Biochemist: The target has a tryptophan on a helix, right where the binder sits. What are the two proteins?

Structural biologist: The target is a two-component response regulator from Profundibacterium mesophilum, or possibly one domain of it, and the binder is a 68-residue minibinder. All structures and binding effects here are computed, not measured.

Biochemist: Here is the target sequence: MMKDSSDFTPCNQAVLVVEDEWLIAMDISEQLEEVGYHIVGPAHSVKEALALIDSDLVDLALLDINLAGEQSFDIAARLEREGIPFAFLTGNTATAHSRNFSAAAVLSKPVQSAELVECVHSIAPLRVG

And the starting binder, our current lead: SREEVVRAFAEREERYKRRMEEMVAQRVRVLGLSREEAAALKREYERAIEEMKRIWKEELEAALRALQ

Folding the sequences together gives this model.
């Protein structure tokens, strides 16, 4: 892959957002769309997220660890198998599990706008352009 | 300013309503929801919107007090 600093713009990269609190999911989606990302989902369950990964292009993902009594680690394992970078969203210090995934970063809830954008930008795939 | 705060809250409400409609449609397509499942989902989202509107009303009032 060639490196080119002028290609850091995230135009049209697709971010899968997995979050069962739809107000939070909507807020995240709006912030990322404002800076040029395309949102896949948001999904609020493991089943929905996996279906979206099957049907849509996903360049990176944000995963809440807990989804209405489920844990998102099955989604993370799927993303890691496919080489799709992702970050976990957490409301507490249960991030130990996220460190078992090579591409994972961790973002604390409630999510601040600057932290959200910085995290997504840092994990987004570099573009060839 | 007070006008900017009020406008920002109103614009946020409209964007969230629009996005909710899009999310229902996307889930119908992706998960193959039946008409009744889609209606149940829409009702669930409508209840969530009403709760959110009450929270936003309190946030708006607090933001306006802070400007004084």
């Amino acid at each position: 892959m060639m490196k080119d600093s002028s290609d850091f713009t995230p135009c049209n990269q697709a971010v899968l957002v997995v979050e069962d609190e739809w107000l939070i999911a909507m807020d995240i989606s709006e912030q990322l769309e404002e800076v040029g990302y395309h949102i896949v989902g948001p999904a609020h369950s493991v089943k929905e997220a996996l279906a979206l990964i099957d049907s849509d292009l996903v360049d990176l993902a944000l995963l809440d660890i807990n989804l209405a009594g489920e844990q998102s680690f099955d989604i993370a394992a799927r993303l890691e198998r496919e080489g799709i970078p992702f970050a976990f969203l957490t409301g507490n210090t249960a991030t130990a599990h996220s460190r078992n995934f090579s591409a994972a970063a961790v973002l604390s809830k409630p999510v601040q706008s600057a932290e959200l954008v910085e995290c997504v930008h840092s994990i987004a795939p570099l573009r060839v352009g | 300013s007070r006008e900017e705060v009020v406008r920002a809250f109103a614009e946020r409400e409209e964007r969230y309503k629009r996005r909710m409609e899009e999310m229902v449609a996307q889930r119908v397509r992706v998960l193959g929801l039946s008409r009744e499942e889609a209606a149940a989902l829409k009702r669930e989202y409508e209840r969530a919107i009403e709760e959110m509107k009450r929270i936003w009303k309190e946030e708006l009032e607090a933001a306006l007090r802070a400007l004084q």

How do they meet?

Structural biologist: Two binder helices cover the target's Trp22, Leu23 and Met26. The first also extends arginines to the target's Glu30, Glu33 and Glu48.

Biochemist: Is binding preserved in a candidate with Arg15 to Ile and Leu31 to Tyr?

Structural biologist: No, it's predicted to be reduced. Binder Arg15 forms a salt bridge with target Glu30, which isoleucine cannot do, and binder Leu31 rests against target Glu48. The candidate has no reliable placement, and either replacement could be responsible.

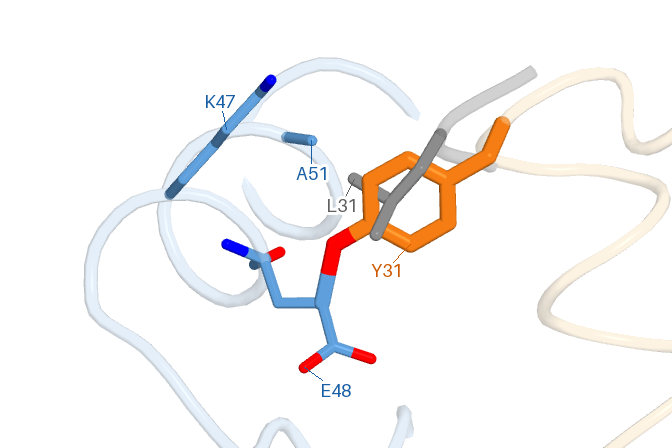
Leu31 to Tyr near target Lys47, Glu48 and Ala51, with the old side chain gray, the new one orange and target residues blue. Dashes in these pictures mark polar contacts in a single prediction; some don't hold up in repeat predictions, and the text doesn't count them.

Biochemist: Would ordering Tyr16 to Gln with Val30 to Ile give me a better binder?

Structural biologist: Yes, a better one is predicted, and it becomes the current lead. Gln16 keeps only target Met26, giving up tyrosine's contacts with target Leu23 and Glu30 and its hydrogen bonds to Asp27. Ile30 touches target Glu48 and Leu52 instead of Ala51 and Leu52. The binder shifts, bringing its Met20 against target Met26 and its Gln26 to target Pro42 and Leu52. That reseating may outweigh the losses.

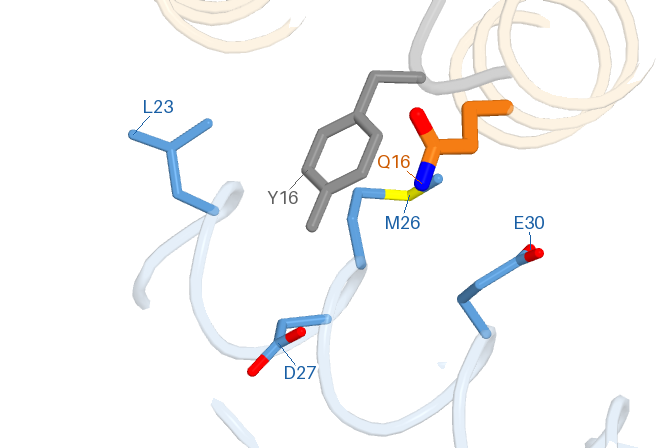
Tyr16 to Gln beside target Leu23, Met26, Asp27 and Glu30.

Biochemist: I'm thinking about Glu51 to Met with Met52 to Val. Worth it?

Structural biologist: Probably not; binding is predicted to fall. Both second-helix positions still touch target Leu23, but the shorter Val52 misses target Met26, and binder Ile55 loses Leu23. Thinner coverage of this nonpolar patch may be the cost.

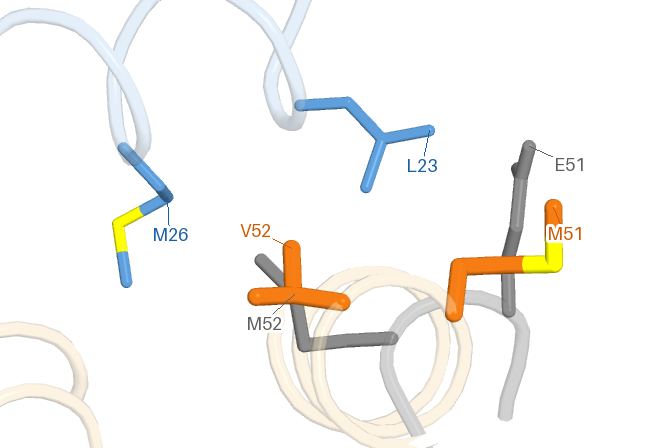
Met52 to Val and Glu51 to Met beside target Leu23 and Met26.

Biochemist: Does binding survive Arg12 to Lys, Arg15 to Lys, Met20 to Glu and Leu31 to Tyr?

Structural biologist: No, it's predicted to drop sharply. The lysines keep their charge near target Glu30, but Glu20 puts an acid where methionine lies against target Trp22 and Met26. That could be costly, though with four replacements and no dependable pose I can't single it out.

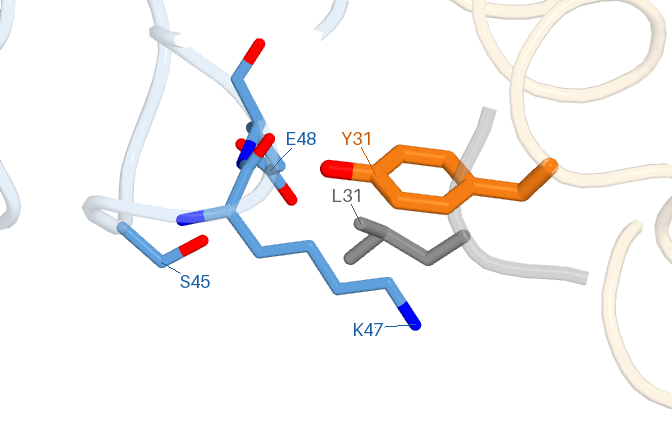
Leu31 to Tyr near target Ser45, Lys47 and Glu48.

Biochemist: Would Gln26 to Glu with Arg27 to Asn make a better binder?

Structural biologist: No, a much worse one is predicted. In the current lead, Gln26 hydrogen-bonds to target Glu48 and the Pro42 backbone, while Arg27 pairs with Glu48. The candidate finds no convincing position, plausibly because it removes a positive charge and adds a negative one beside that acid.

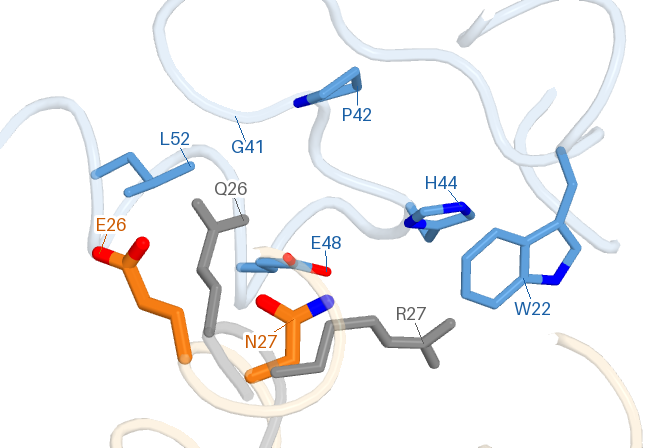
Arg27 to Asn and Gln26 to Glu, overlaid on the earlier pose, near target Pro42, His44 and Glu48.

Biochemist: Is it worth trying Arg19 to Ser, Met20 to Gln, Tyr45 to Thr and Glu51 to Lys?

Structural biologist: Probably not; weaker binding is expected. Serine cannot reproduce Arg19's salt bridge to target Glu33, and glutamine is more polar than the methionine against target Trp22. The binder's position becomes uncertain, so the four effects can't be separated.

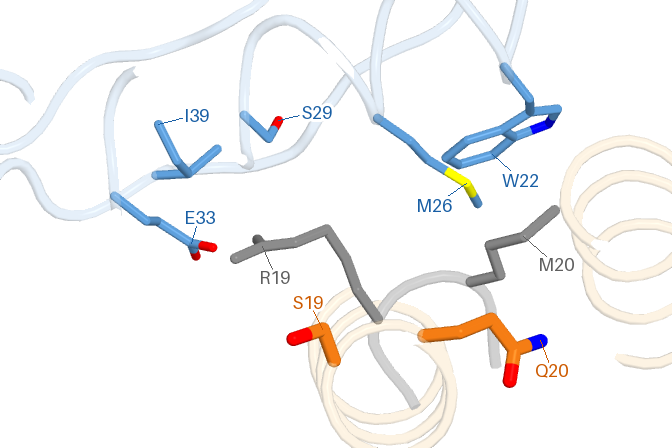
Arg19 to Ser and Met20 to Gln near target Trp22, Met26, Ser29 and Glu33.

Biochemist: Is binding maintained with Glu4 to Ala and Gln26 to Met?

Structural biologist: No, it's predicted to weaken. Position 4 makes no lasting target contact either way. The new methionine still touches target Leu52 but loses the hydrogen bonds to target Pro42 and Glu48, suggesting that this position needs a donor. Binder Met20 also loses target Met26, and a new salt bridge from binder Arg29 to target Asp56 apparently doesn't compensate.

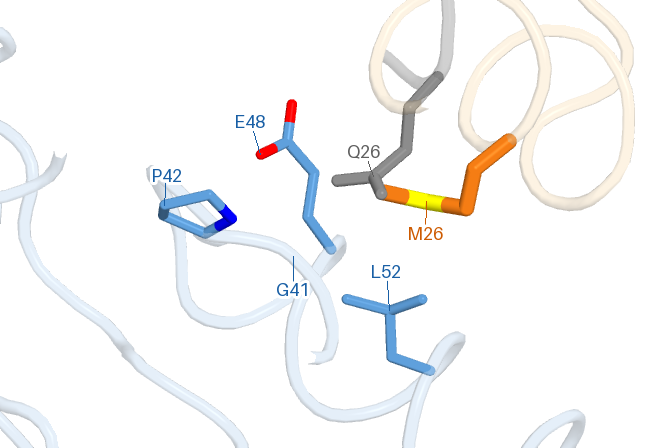
Gln26 to Met beside target Gly41, Pro42, Glu48 and Leu52.

Biochemist: Would ordering Arg12 to Lys with Met52 to Arg improve on the current lead?

Structural biologist: No, the prediction is a worse binder. Arg52 keeps target Leu23 and Met26 and adds salt bridges to target Asp27 and Glu30. However, Lys12 only grazes Glu30, binder Met20 loses Met26, and binder Ile55 loses Leu23. Exposed salt bridges may not repay lost nonpolar contact.

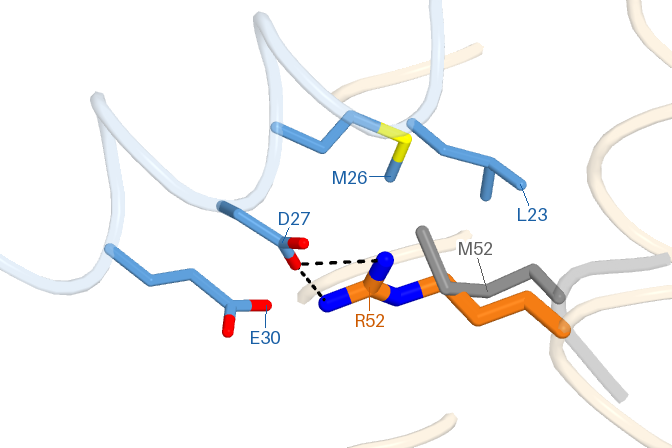
Met52 to Arg beside target Leu23, Met26, Asp27 and Glu30.

Biochemist: What about Met20 to Trp with Leu31 to Arg? Worth it?

Structural biologist: Probably not; a large fall is predicted, with no trustworthy pose. Tryptophan may be too bulky for the space by target Trp22 and Met26. Alternatively, Arg31 may be repelled by target Lys47, which the leucine touches.

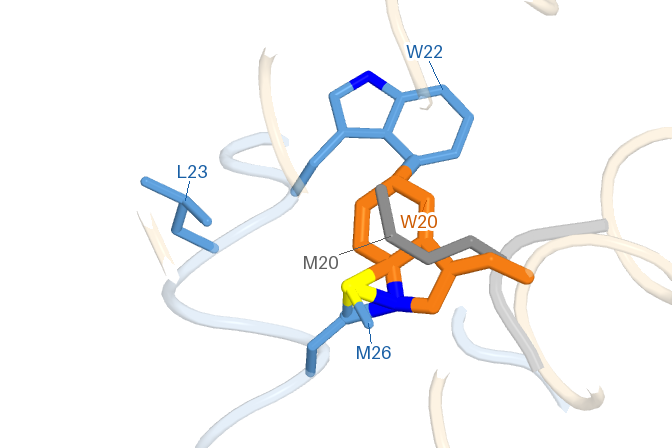
Met20 to Trp near target Trp22, Leu23 and Met26.

Biochemist: Is binding preserved with Arg19 to Thr and Ile55 to Val?

Structural biologist: No, the computed binding is reduced, and the pose is unclear. Both side chains get shorter, putting at risk Arg19's contacts with target Met26, Ser29 and Glu33, and Ile55's with target Leu23.

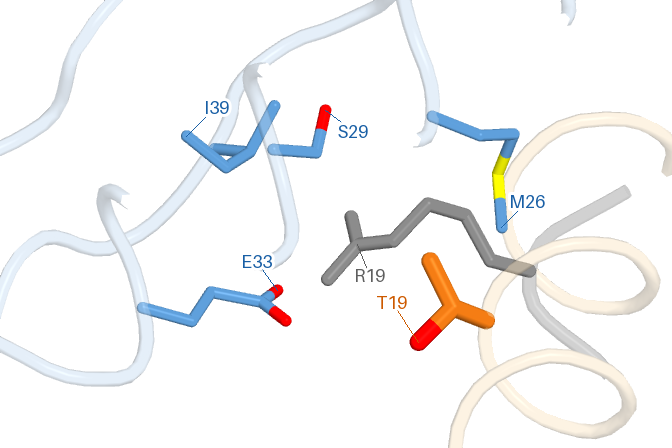
Arg19 to Thr near target Met26, Ser29, Glu33 and Ile39.

Biochemist: Would I get a better binder from Arg19 to Ala, Met23 to Gln, Leu31 to His and Tyr45 to His?

Structural biologist: No, a far worse one is predicted. The salt bridge to target Glu33 is again impossible, and a polar amide replaces the methionine nestled among target Trp22, Pro42 and His44. Either could matter, but no credible complex emerges to show which.

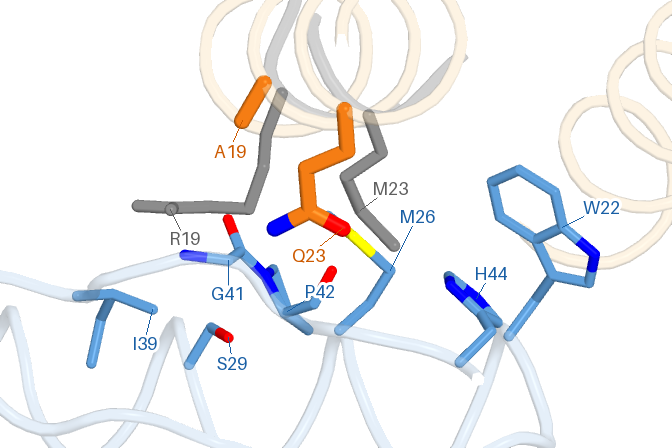
Met23 to Gln and Arg19 to Ala, overlaid on the earlier pose, near target Trp22, Met26, Pro42 and His44.

Biochemist: I'm considering Lys17 to Arg, Met20 to Phe, Gln26 to Arg and Tyr45 to Arg. Worth it?

Structural biologist: Probably, yes. A large gain is predicted, making this the current lead. Phe20 adds target Leu23 to the Trp22 and Met26 that methionine touches. Arg26 hydrogen-bonds to the backbone of target Gly41 and Pro42 and forms a salt bridge with target Glu48. Arg45 lies against Trp22, which tyrosine only brushes, while Arg17 makes no steady contact.

Elsewhere, binder Glu44 reaches target Trp22 and binder Trp56 reaches target Met26, though some contacts go, including binder Arg15's salt bridge. Fuller nonpolar coverage and better charge pairing probably contribute, but no replacement is isolated.

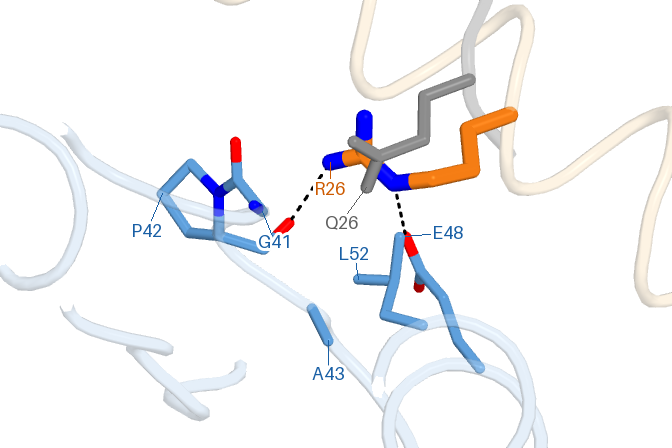
Gln26 to Arg beside target Gly41, Pro42, Glu48 and Leu52.

Biochemist: Does binding hold with Gln16 to Phe and Arg26 to Gln?

Structural biologist: No, it's predicted to fall steeply, and the placement is unreliable. Gln26 gives up the salt bridge to target Glu48, although earlier leads manage with glutamine there. Phe16 also restores a ring beside target Met26, which may not suit the shifted binder.

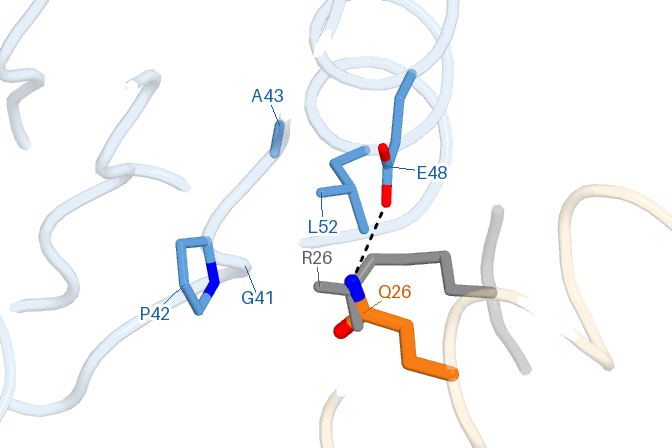
Arg26 to Gln near target Gly41, Pro42, Glu48 and Leu52.

Biochemist: Would ordering Gln16 to Glu with Met23 to Ile be an upgrade?

Structural biologist: No, a worse binder is expected. Glu16 sits close to target Glu30 and Glu33, where like charges probably repel. Branched Ile23 keeps target Trp22 and Pro42 but misses His44. Binder Val24 and Glu44 also lose target Trp22, although binder Arg15 regains its salt bridge.

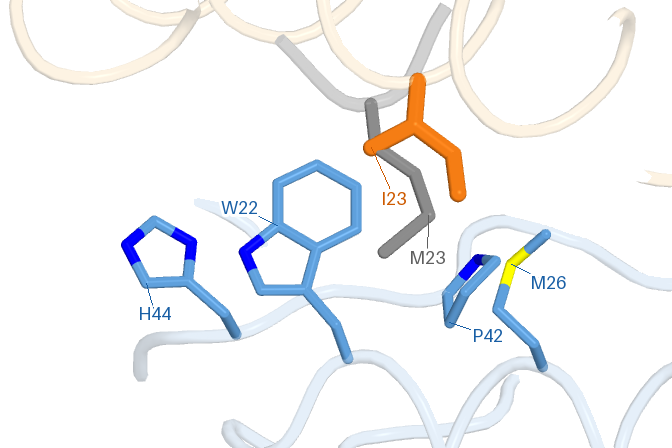
Met23 to Ile beside target Trp22, Met26, Pro42 and His44.

Biochemist: And Met23 to His with Ala48 to Tyr, is that worthwhile?

Structural biologist: Probably not; binding is predicted to fall a long way. Both binder positions touch target Trp22. Rings in place of a flexible chain and a methyl group may crowd it, though there is no firm pose to confirm that.

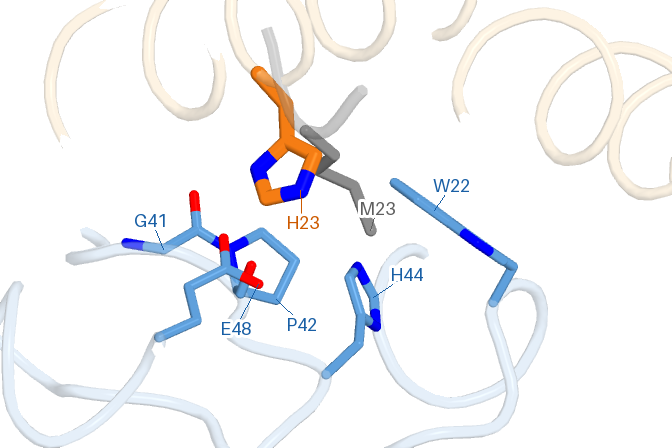
Met23 to His near target Trp22, Pro42 and His44.

Biochemist: Is binding preserved with Glu51 to His and Trp56 to Phe?

Structural biologist: Preserved and improved, by prediction, so this becomes the current lead. His51 still touches target Leu23, and Phe56 still touches target Met26, so the contacts don't explain the gain. Removing a negative charge facing an acidic target might help, as might the smaller ring.

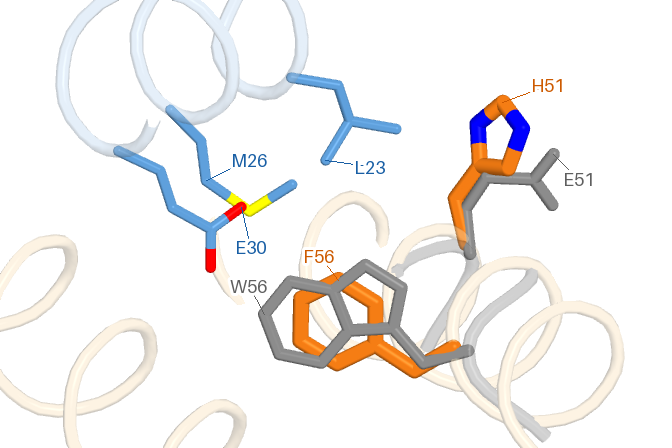
Trp56 to Phe and Glu51 to His beside target Leu23, Met26 and Glu30.

Biochemist: Would Leu31 to His with His51 to Asp give me a better binder?

Structural biologist: No, the prediction is much worse, with no settled pose. Leucine's contact with target Lys47 is entrusted to a polar ring, and a short acid now faces nonpolar target Leu23. Both seem poor matches.

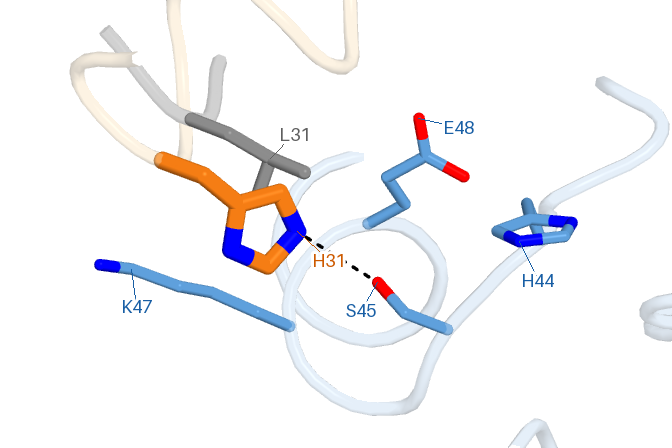
Leu31 to His near target His44, Ser45, Lys47 and Glu48.

Biochemist: How about Leu31 to His with Glu59 to Gln? Worth it?

Structural biologist: Probably not; a large loss is predicted, again without a reliable pose. Binder Glu59 has no steady target contact, so suspicion falls on losing the leucine against target Lys47, though that replacement never appears alone.

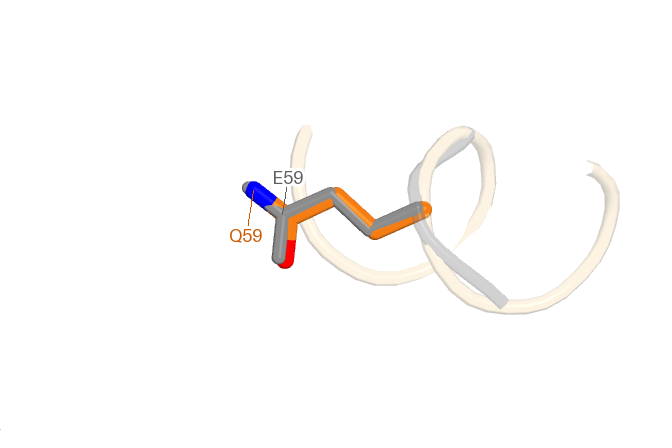
Glu59 to Gln, overlaid on the earlier pose, with no target residue close enough to draw.

Biochemist: Is binding retained with Val24 to Ile and Arg27 to Glu?

Structural biologist: No, it's predicted to be greatly reduced. Arg27 hydrogen-bonds to target His44 and pairs with target Glu48, which glutamate would likely repel. Ile24 also adds bulk against target Trp22. The modelled binder has no clear seat.

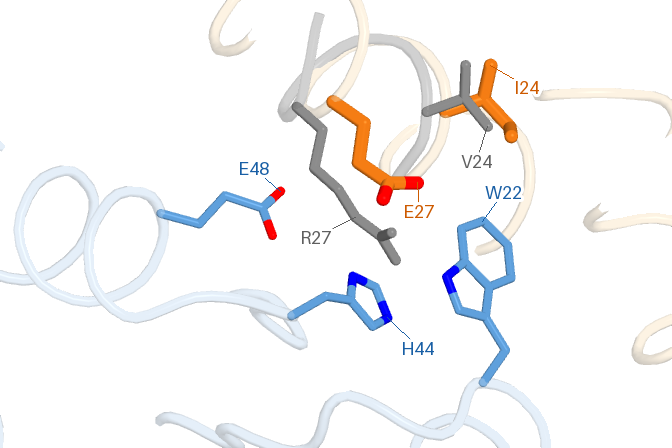
Arg27 to Glu and Val24 to Ile near target Trp22, His44 and Glu48.

Biochemist: Which design comes out best overall?

Structural biologist: The one carrying Gln16, Arg17, Phe20, Arg26, Ile30, Arg45, His51 and Phe56. Its interface is confidently modelled, and its predicted binding is far better than the starting binder's.

Its sequence is: SREEVVRAFAEREERQRRRFEEMVARRVRILGLSREEAAALKRERERAIEHMKRIFKEELEAALRALQ

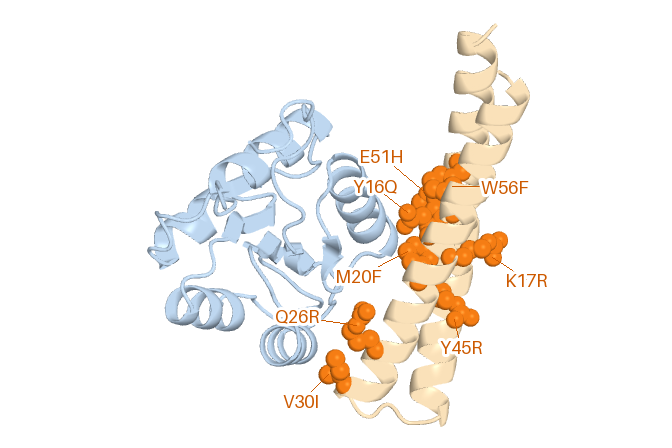
The final complex, with the target pale blue, the binder pale orange and side chains that differ from the start as orange spheres.

Biochemist: So what does this target want from a binder?

Structural biologist: The predictions favor close, largely nonpolar coverage of the target's Trp22, Leu23 and Met26. Binder Phe20 spans all three. Binder Met23, Val24, Leu41, Glu44, Arg45 and a small Ala48 surround the tryptophan. Binder His51 meets the leucine, while Gln16, Met52 and Phe56 meet the methionine.

Around that patch, they favor arginines facing acids: binder Arg12 with target Glu30, Arg19 with Glu33, and Arg26 and Arg27 by Glu48. Those last two also hydrogen-bond to the target's loop, at Gly41 and His44. Nonpolar binder Ile30 and Leu31 cover the edge by target Ala51 and Lys47.

Since replacements come in groups, the cautions are inferences. The predictions argue against acids at binder positions 16, 20, 26 and 27, shortening Arg19, replacing Met23 or Leu31, crowding the target's tryptophan, and trading nonpolar contact for extra salt bridges.